The binder covered an exposed β-strand and neighbouring proline-rich loops on its target, an archaeal late embryogenesis abundant protein of the LEA-2 subgroup.

Target sequence: MALANLARSNDIRRGTTFSSADCMVLRVAIQVTNLTGERYWDYDTPLPSQVQIAVNINIVGLDQKTESTVEAPFVFTVSYTPSIAQLSVKGKAQVTGDRSEVVQMTEEHKKNRPPPQTVIQAVSNIAMAEVIIMSKSLGIPPPLPPIGLPSETPPTQPIQRKEPRYTT

Starting minibinder, 70 residues: QNHPTFNINIIFTYRWYPDEDDDDYIIVEVEIIIEITMTNGDDEPRIIFRFHHRRRYRRGGDDDDVEVVQ

Structure prediction before any mutation:
Amino acid sequence: MALANLARSNDIRRGTTFSSADCMVLRVAIQVTNLTGERYWDYDTPLPSQVQIAVNINIVGLDQKTESTVEAPFVFTVSYTPSIAQLSVKGKAQVTGDRSEVVQMTEEHKKNRPPPQTVIQAVSNIAMAEVIIMSKSLGIPPPLPPIGLPSETPPTQPIQRKEPRYTT
Amino acid sequence: QNHPTFNINIIFTYRWYPDEDDDDYIIVEVEIIIEITMTNGDDEPRIIFRFHHRRRYRRGGDDDDVEVVQ
């Protein structure tokens, strides 16, 4: 789920075709520079029945590097409550576009407007993938909505896979 | 002097507990709150999305997935 998809409050859904969904000419490459994962919760203690996971995405700035490139440092953190674990992904988004796009992006930043949606999405996708890998390695729940998988097709046929036992 | 930053905070609250009416089921609840802070970070975060989902799952999940759980 991309956070930028919540732009319903901004009503970007019917936005200018080539500004957001028109295969934006901006190209974003993510360079991860640091991955940190630490589990605090004892393996011998079951996880609690309530867990709060706080994901924070911080895009620190937009630094123009050349006429066609901008660098956006980011920090992506995941904190578990109670103290189960802490994860982080740090890096830089390398954004490439033509001169007018780069100028527009930096001017928007000076006006305290959010980074381009493509940048937010790229950072989120890469950092979340790393977080999922780390959470699996540490045996903790990833920060994903629990899946009622989408209503796909009719309910599955009853697959009566019995175990040898089925009483409580 | 703080530098302007863009910040998104997503809080997932997961709870799972047995269904009080039927011990064969577990209730899973998720609340998602998304907050965005822009500009110099001196504004309060703006909540732009709040979502709550509650779903009932058969405990064990052995063979009774034919039931439609609401």

The binder's first strand paired with target S49 to I59 through backbone hydrogen bonds. All structures and binding effects described here were computed, not measured. Residues belong to the binder unless labelled as the target's.

## Design 1

In N7→I + V30→S + M38→W + T39→H, N7 had hydrogen-bonded to target N56, while V30 and M38 had rested on target P146 and P114, respectively. Predicted affinity decreased. S30 and W38 kept those partners, but I7 could not form the hydrogen bond, one possible cause.

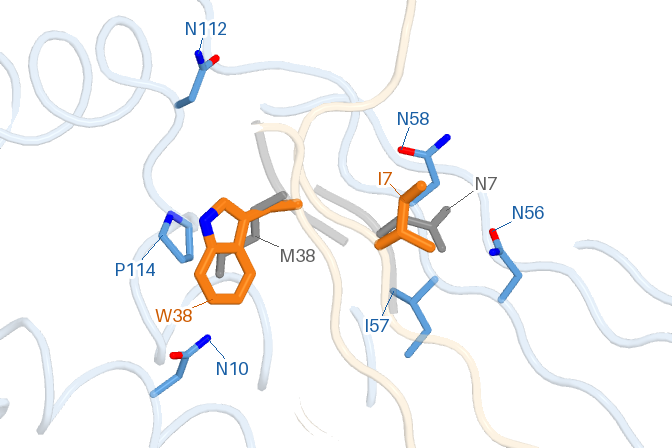
M38→W and N7→I near target P114 and N56, with old side chains gray, new ones orange and target residues blue. In every panel, a dashed line is a polar contact in that particular model; the discussion ignores those that don't recur across predictions.

## Design 2

The starting design next received T5→Q + H53→L + R55→Y. T5 had grazed target N58 to V60, and R55 had met target G148. The modelled interaction got stronger, and all three mutations were carried forward. Q5 hydrogen-bonded to target N58 and lay against target V60, while Y55 met target P146 and L53 brushed target P145. Either region could have contributed.

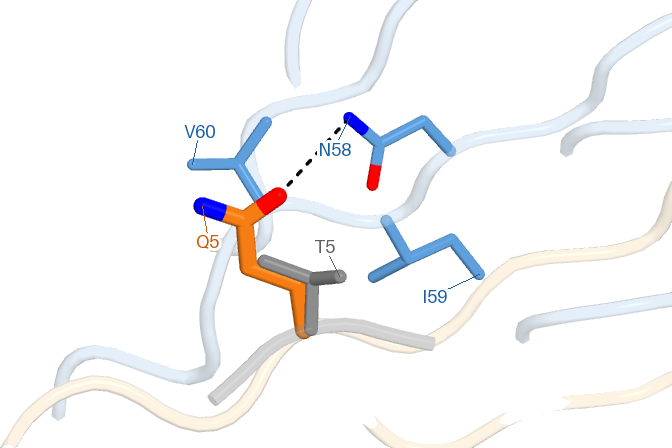
T5→Q beside target N58, I59 and V60.

## Design 3

H3→S + F12→Q + F51→R changed one interface residue, F12, which had nestled among target I53, V55, P143 and L144. Predicted affinity hardly moved, and the set was not kept. Q12 hydrogen-bonded to the backbone of target L144 and R51 formed a salt bridge with target E152, perhaps offsetting lost nonpolar contacts.

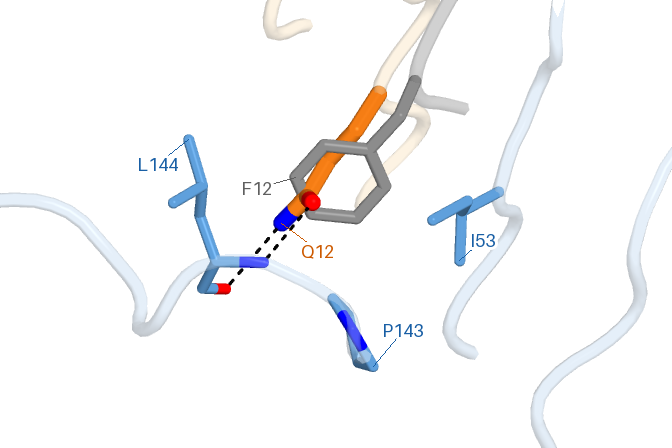
F12→Q near target I53, P143 and L144, with the old binder overlaid on the new pose.

## Design 4

H3→S + F6→L + F12→Q + V69→L repeated two of those mutations. F6 had contacted target I59, P114, P115 and I120. The combination was predicted to strengthen binding and became the best design so far. L6 kept most of that packing, and new backbone hydrogen bonds linked it to target N58 and P4 to target H109. The smaller leucine may have let this end settle better, although it was not tested alone.

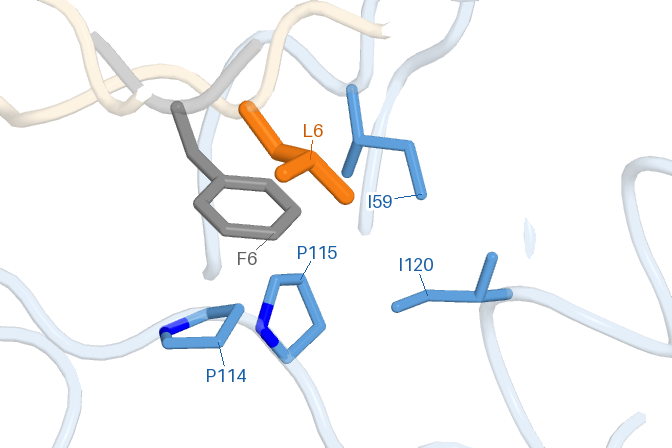
F6→L among target I59, P114, P115 and I120.

## Design 5

Y14→V removed a ring that had lain against target I53 and hydrogen-bonded to the backbone of target L144. It was predicted to be tolerated but was not kept. Backbone pairing with target V51 survived, and W16 reached target P141, possibly compensating.

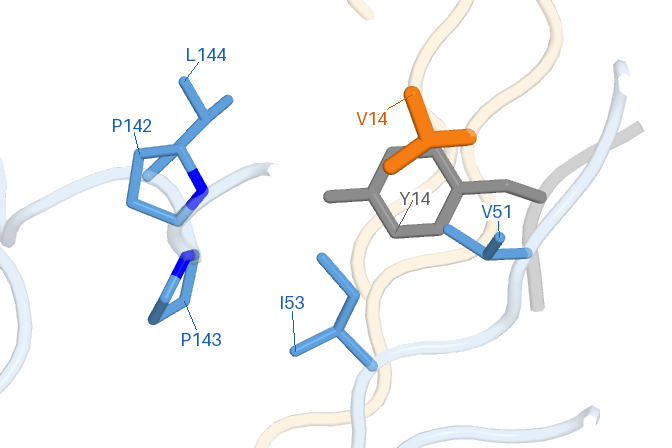
Y14→V near target V51, I53 and L144.

## Design 6

Of the residues changed in T13→I + I34→P + F51→R, only T13 had a steady partner, target Q50. The modelled interface deteriorated. I13 retained that contact; proline, lacking a backbone NH, may have disturbed the binder's second strand.

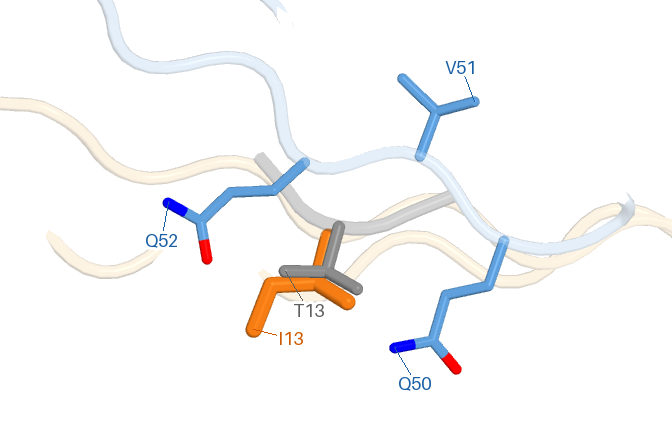
T13→I near target Q50 and Q52, with the old binder overlaid on the new pose.

## Design 7

Before L6→M + Q12→M + F51→Y + D64→A, L6 had sat against target I59, P115 and I120, and Q12 had hydrogen-bonded to target L144. Predicted affinity decreased sharply. Both methionines found nonpolar partners, but their predecessors' hydrogen bonds to target N58 and L144 disappeared, which may explain part of the loss.

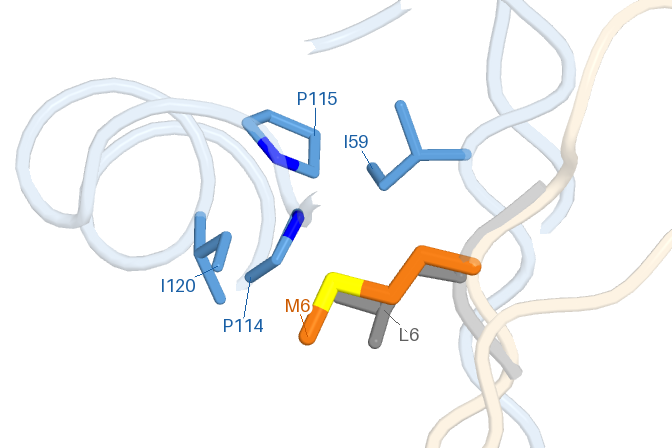
L6→M among target I59, P114, P115 and I120.

## Design 8

N9→L + I11→H + Y14→N altered the pairing strand. N9 had hydrogen-bonded to target N56, I11 had covered target Q52 and A54, and Y14 had reached target I53 and L144. The set was predicted to be very damaging. L9 lost the hydrogen bond, H11 made only glancing contact, and N14 kept just its backbone pairing. Since valine had been tolerated at 14, losing the ring alone seemed an insufficient explanation.

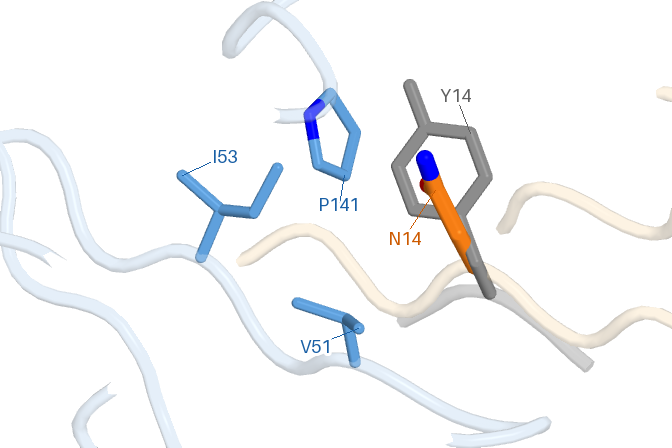
Y14→N near target V51 and I53, with the old binder overlaid on the new pose.

## Design 9

In L6→E + N7→L + R15→K + E44→I, L6 had occupied the nonpolar patch around target I59, N7 had bonded to target N56, and R15 had touched target Q50. The modelled interaction got far weaker, and no reliable pose emerged. Burying glutamate's charge in that patch was a plausible cause.

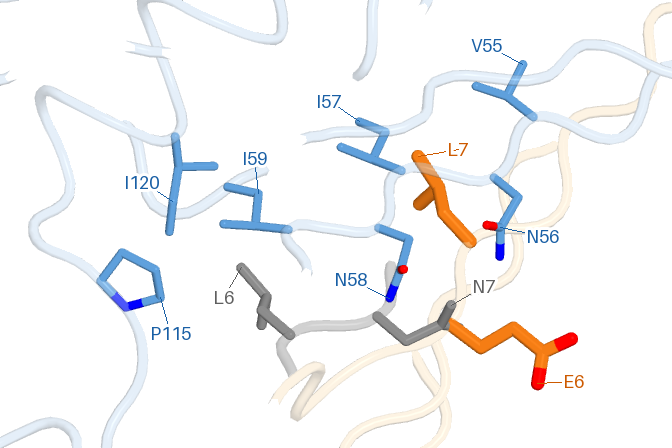
L6→E and N7→L overlaid on the earlier pose, near target N56, I59 and I120.

## Design 10

I32→W + R58→M + D64→L involved little existing contact, with I32 just brushing target L144. The mutations were predicted to weaken binding. W32 made fuller contact with that leucine, so the contacts did not explain the loss.

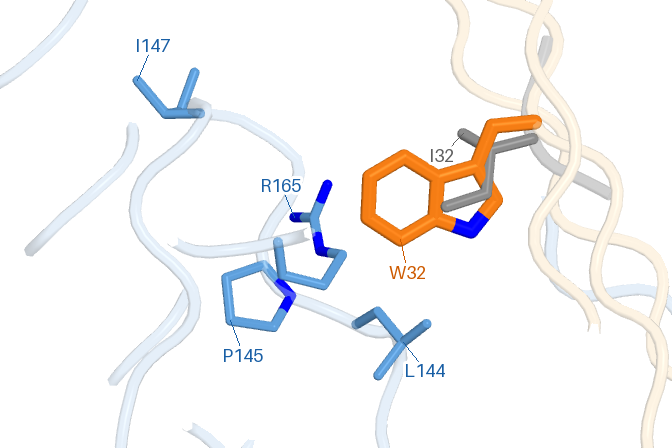
I32→W beside target L144 and P145.

## Design 11

Q5→T reverted the residue that had engaged target N58 and V60. Predicted affinity was essentially unchanged, and Q5 stayed. Threonine hydrogen-bonded to the backbone of target V60 instead, suggesting that either polar side chain suited this position.

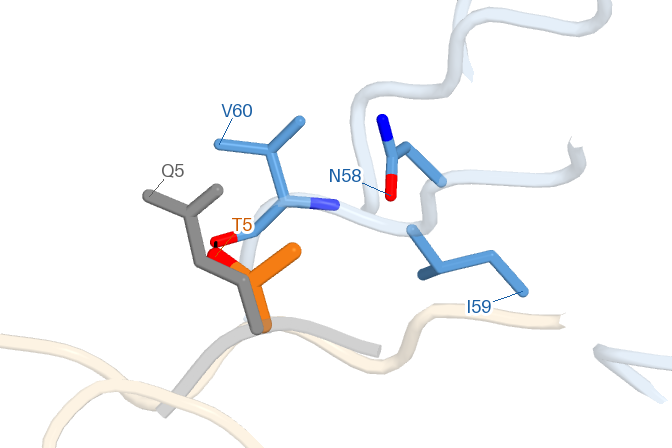
Q5→T beside target N58 and V60.

## Design 12

In I8→L + I10→W + I34→V + V66→Q, I8 and I10 had paired with target I57 and V55, respectively. The modelled interface deteriorated markedly. Pairing persisted, and W10 even added contacts with target L144 to P146. Its bulk, or the loss of two strand-favoring, β-branched isoleucines, may have outweighed them.

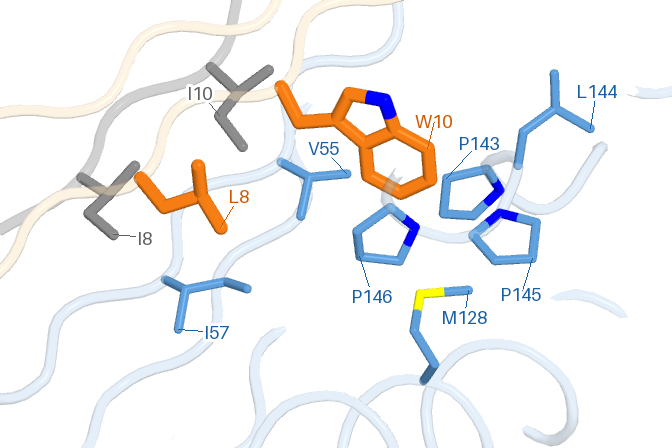
I10→W and I8→L near target V55, I57 and L144.

## Design 13

F51→L replaced a residue without a steady target partner. The modelled interaction stayed about level, and F51 was retained. Leucine likewise remained outside the interface, probably explaining the indifference.

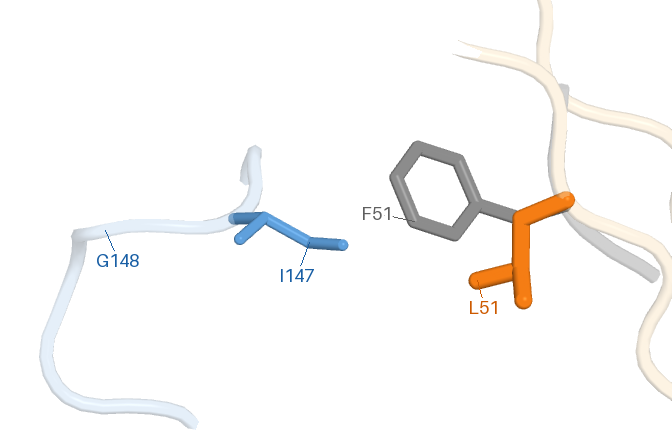
F51→L with target I147 and G148.

## Design 14

N7→D + I11→L + Q12→D + R15→V changed residues whose partners had included target N56, Q52, L144 and Q50, respectively. Predicted affinity decreased steeply, and the binder could not be placed with confidence. Aspartate suits β-strands poorly, so adding two may have undermined pairing.

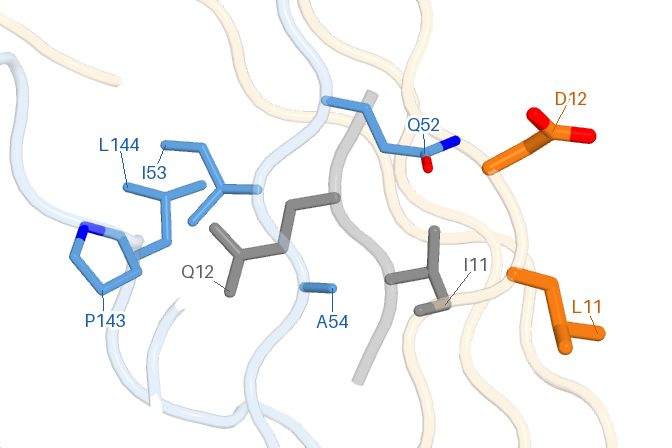
Q12→D and I11→L overlaid on the earlier pose, near target Q52 and L144.

## Design 15

V30→Y enlarged a side chain resting on target L144. This mutation was predicted to be damaging. Y30 reached target P155, but Y14 lost its contacts with target I53 and L144, and W16 lost target V51. The larger ring apparently unsettled its neighbours.

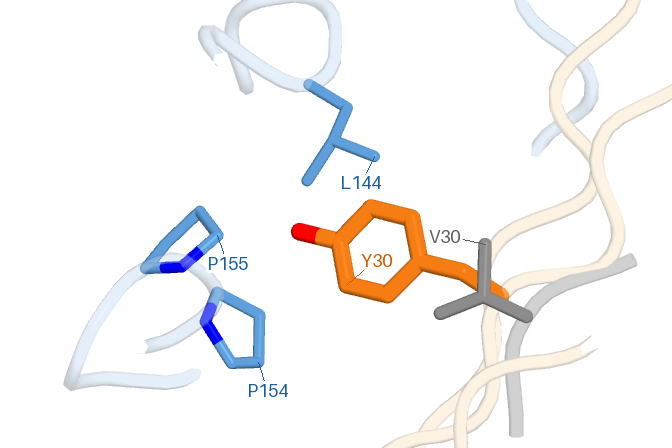
V30→Y near target L144 and P155, with the old binder overlaid on the new pose.

## Design 16

D65→K reversed a charge that had skimmed target R165. It was predicted to be neutral and was not kept. K65 found no lasting partner, suggesting that the original contact had mattered little.

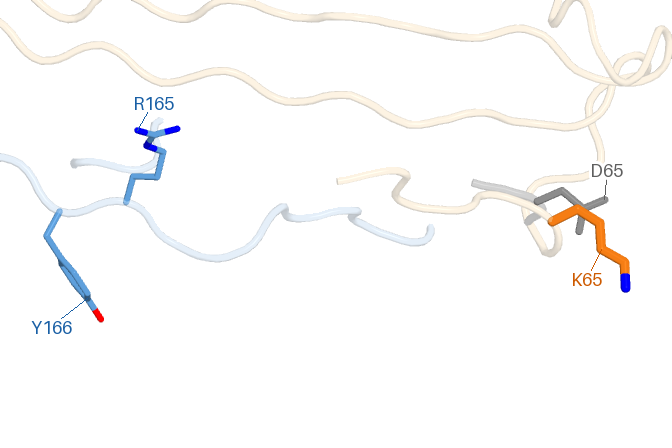
D65→K with target R165 and Y166.

## Design 17

R46→L changed a third-strand residue that had made no stable target contact. Predicted affinity increased, making this the best design so far. L46 only grazed target N112, but I48 now lay against target P114, while Y14 lost its bond to target L144. Removing a long, charged side chain may have eased the approach to the loop containing target R113.

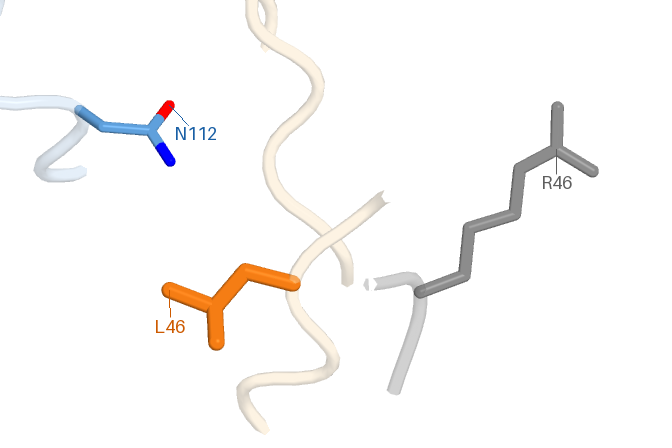
R46→L near target N112, with the old binder overlaid on the new pose.

## Design 18

In T13→I + D43→V + F51→R, T13 had touched target Q50 and hydrogen-bonded to target Q52, while F51 had grazed target Q160. The modelled interaction got weaker. I13 could not make that bond, and I48 left target P114; either loss may have contributed.

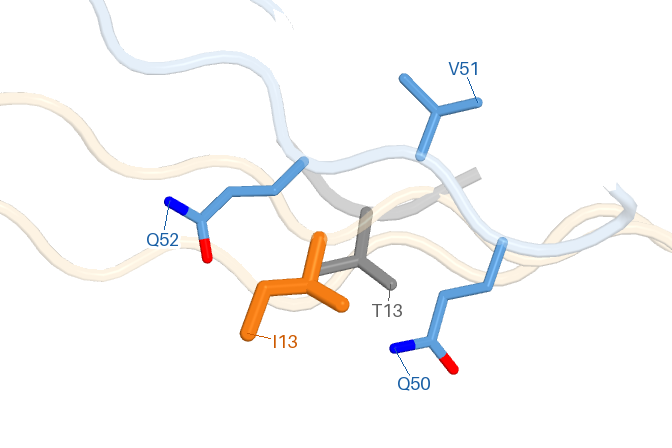
T13→I near target Q50 and Q52, with the old binder overlaid on the new pose.

## What the predictions favored

Design 17 was the best overall, with far stronger predicted binding than the start. It carried H3→S + T5→Q + F6→L + F12→Q + R46→L + H53→L + R55→Y + V69→L.

Final sequence: QNSPQLNINIIQTYRWYPDEDDDDYIIVEVEIIIEITMTNGDDEPLIIFRFHLRYRYRRGGDDDDVEVLQ

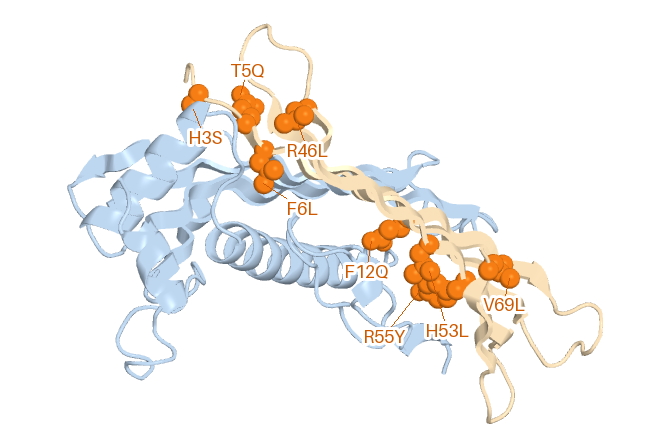
The final complex, with the target pale blue, the binder pale orange and mutated side chains as orange spheres.

The predictions favored a binder that paired its backbone with target S49 to I59 through the even positions from 6 to 16. The best design placed leucine at 6 against target I59, P115 and I120, isoleucines at 8, 10 and 11, glutamine at 12 beside target P143 and L144, and tryptophan at 16. Polar residues at 5, 7 and 13 matched target N58, N56 and Q52, respectively. M38 and I48 covered target P114, apparently helped by leucine at 46, the only mutation predicted to be advantageous on its own.

Positions 5, 14, 51 and 65 each tolerated a single substitution. The predictions disfavored tyrosine at 30 and, less certainly because the mutations came in groups, acidic residues in the pairing strand, tryptophan at 10, proline at 34, and nonpolar replacements at 7, 9 and 13.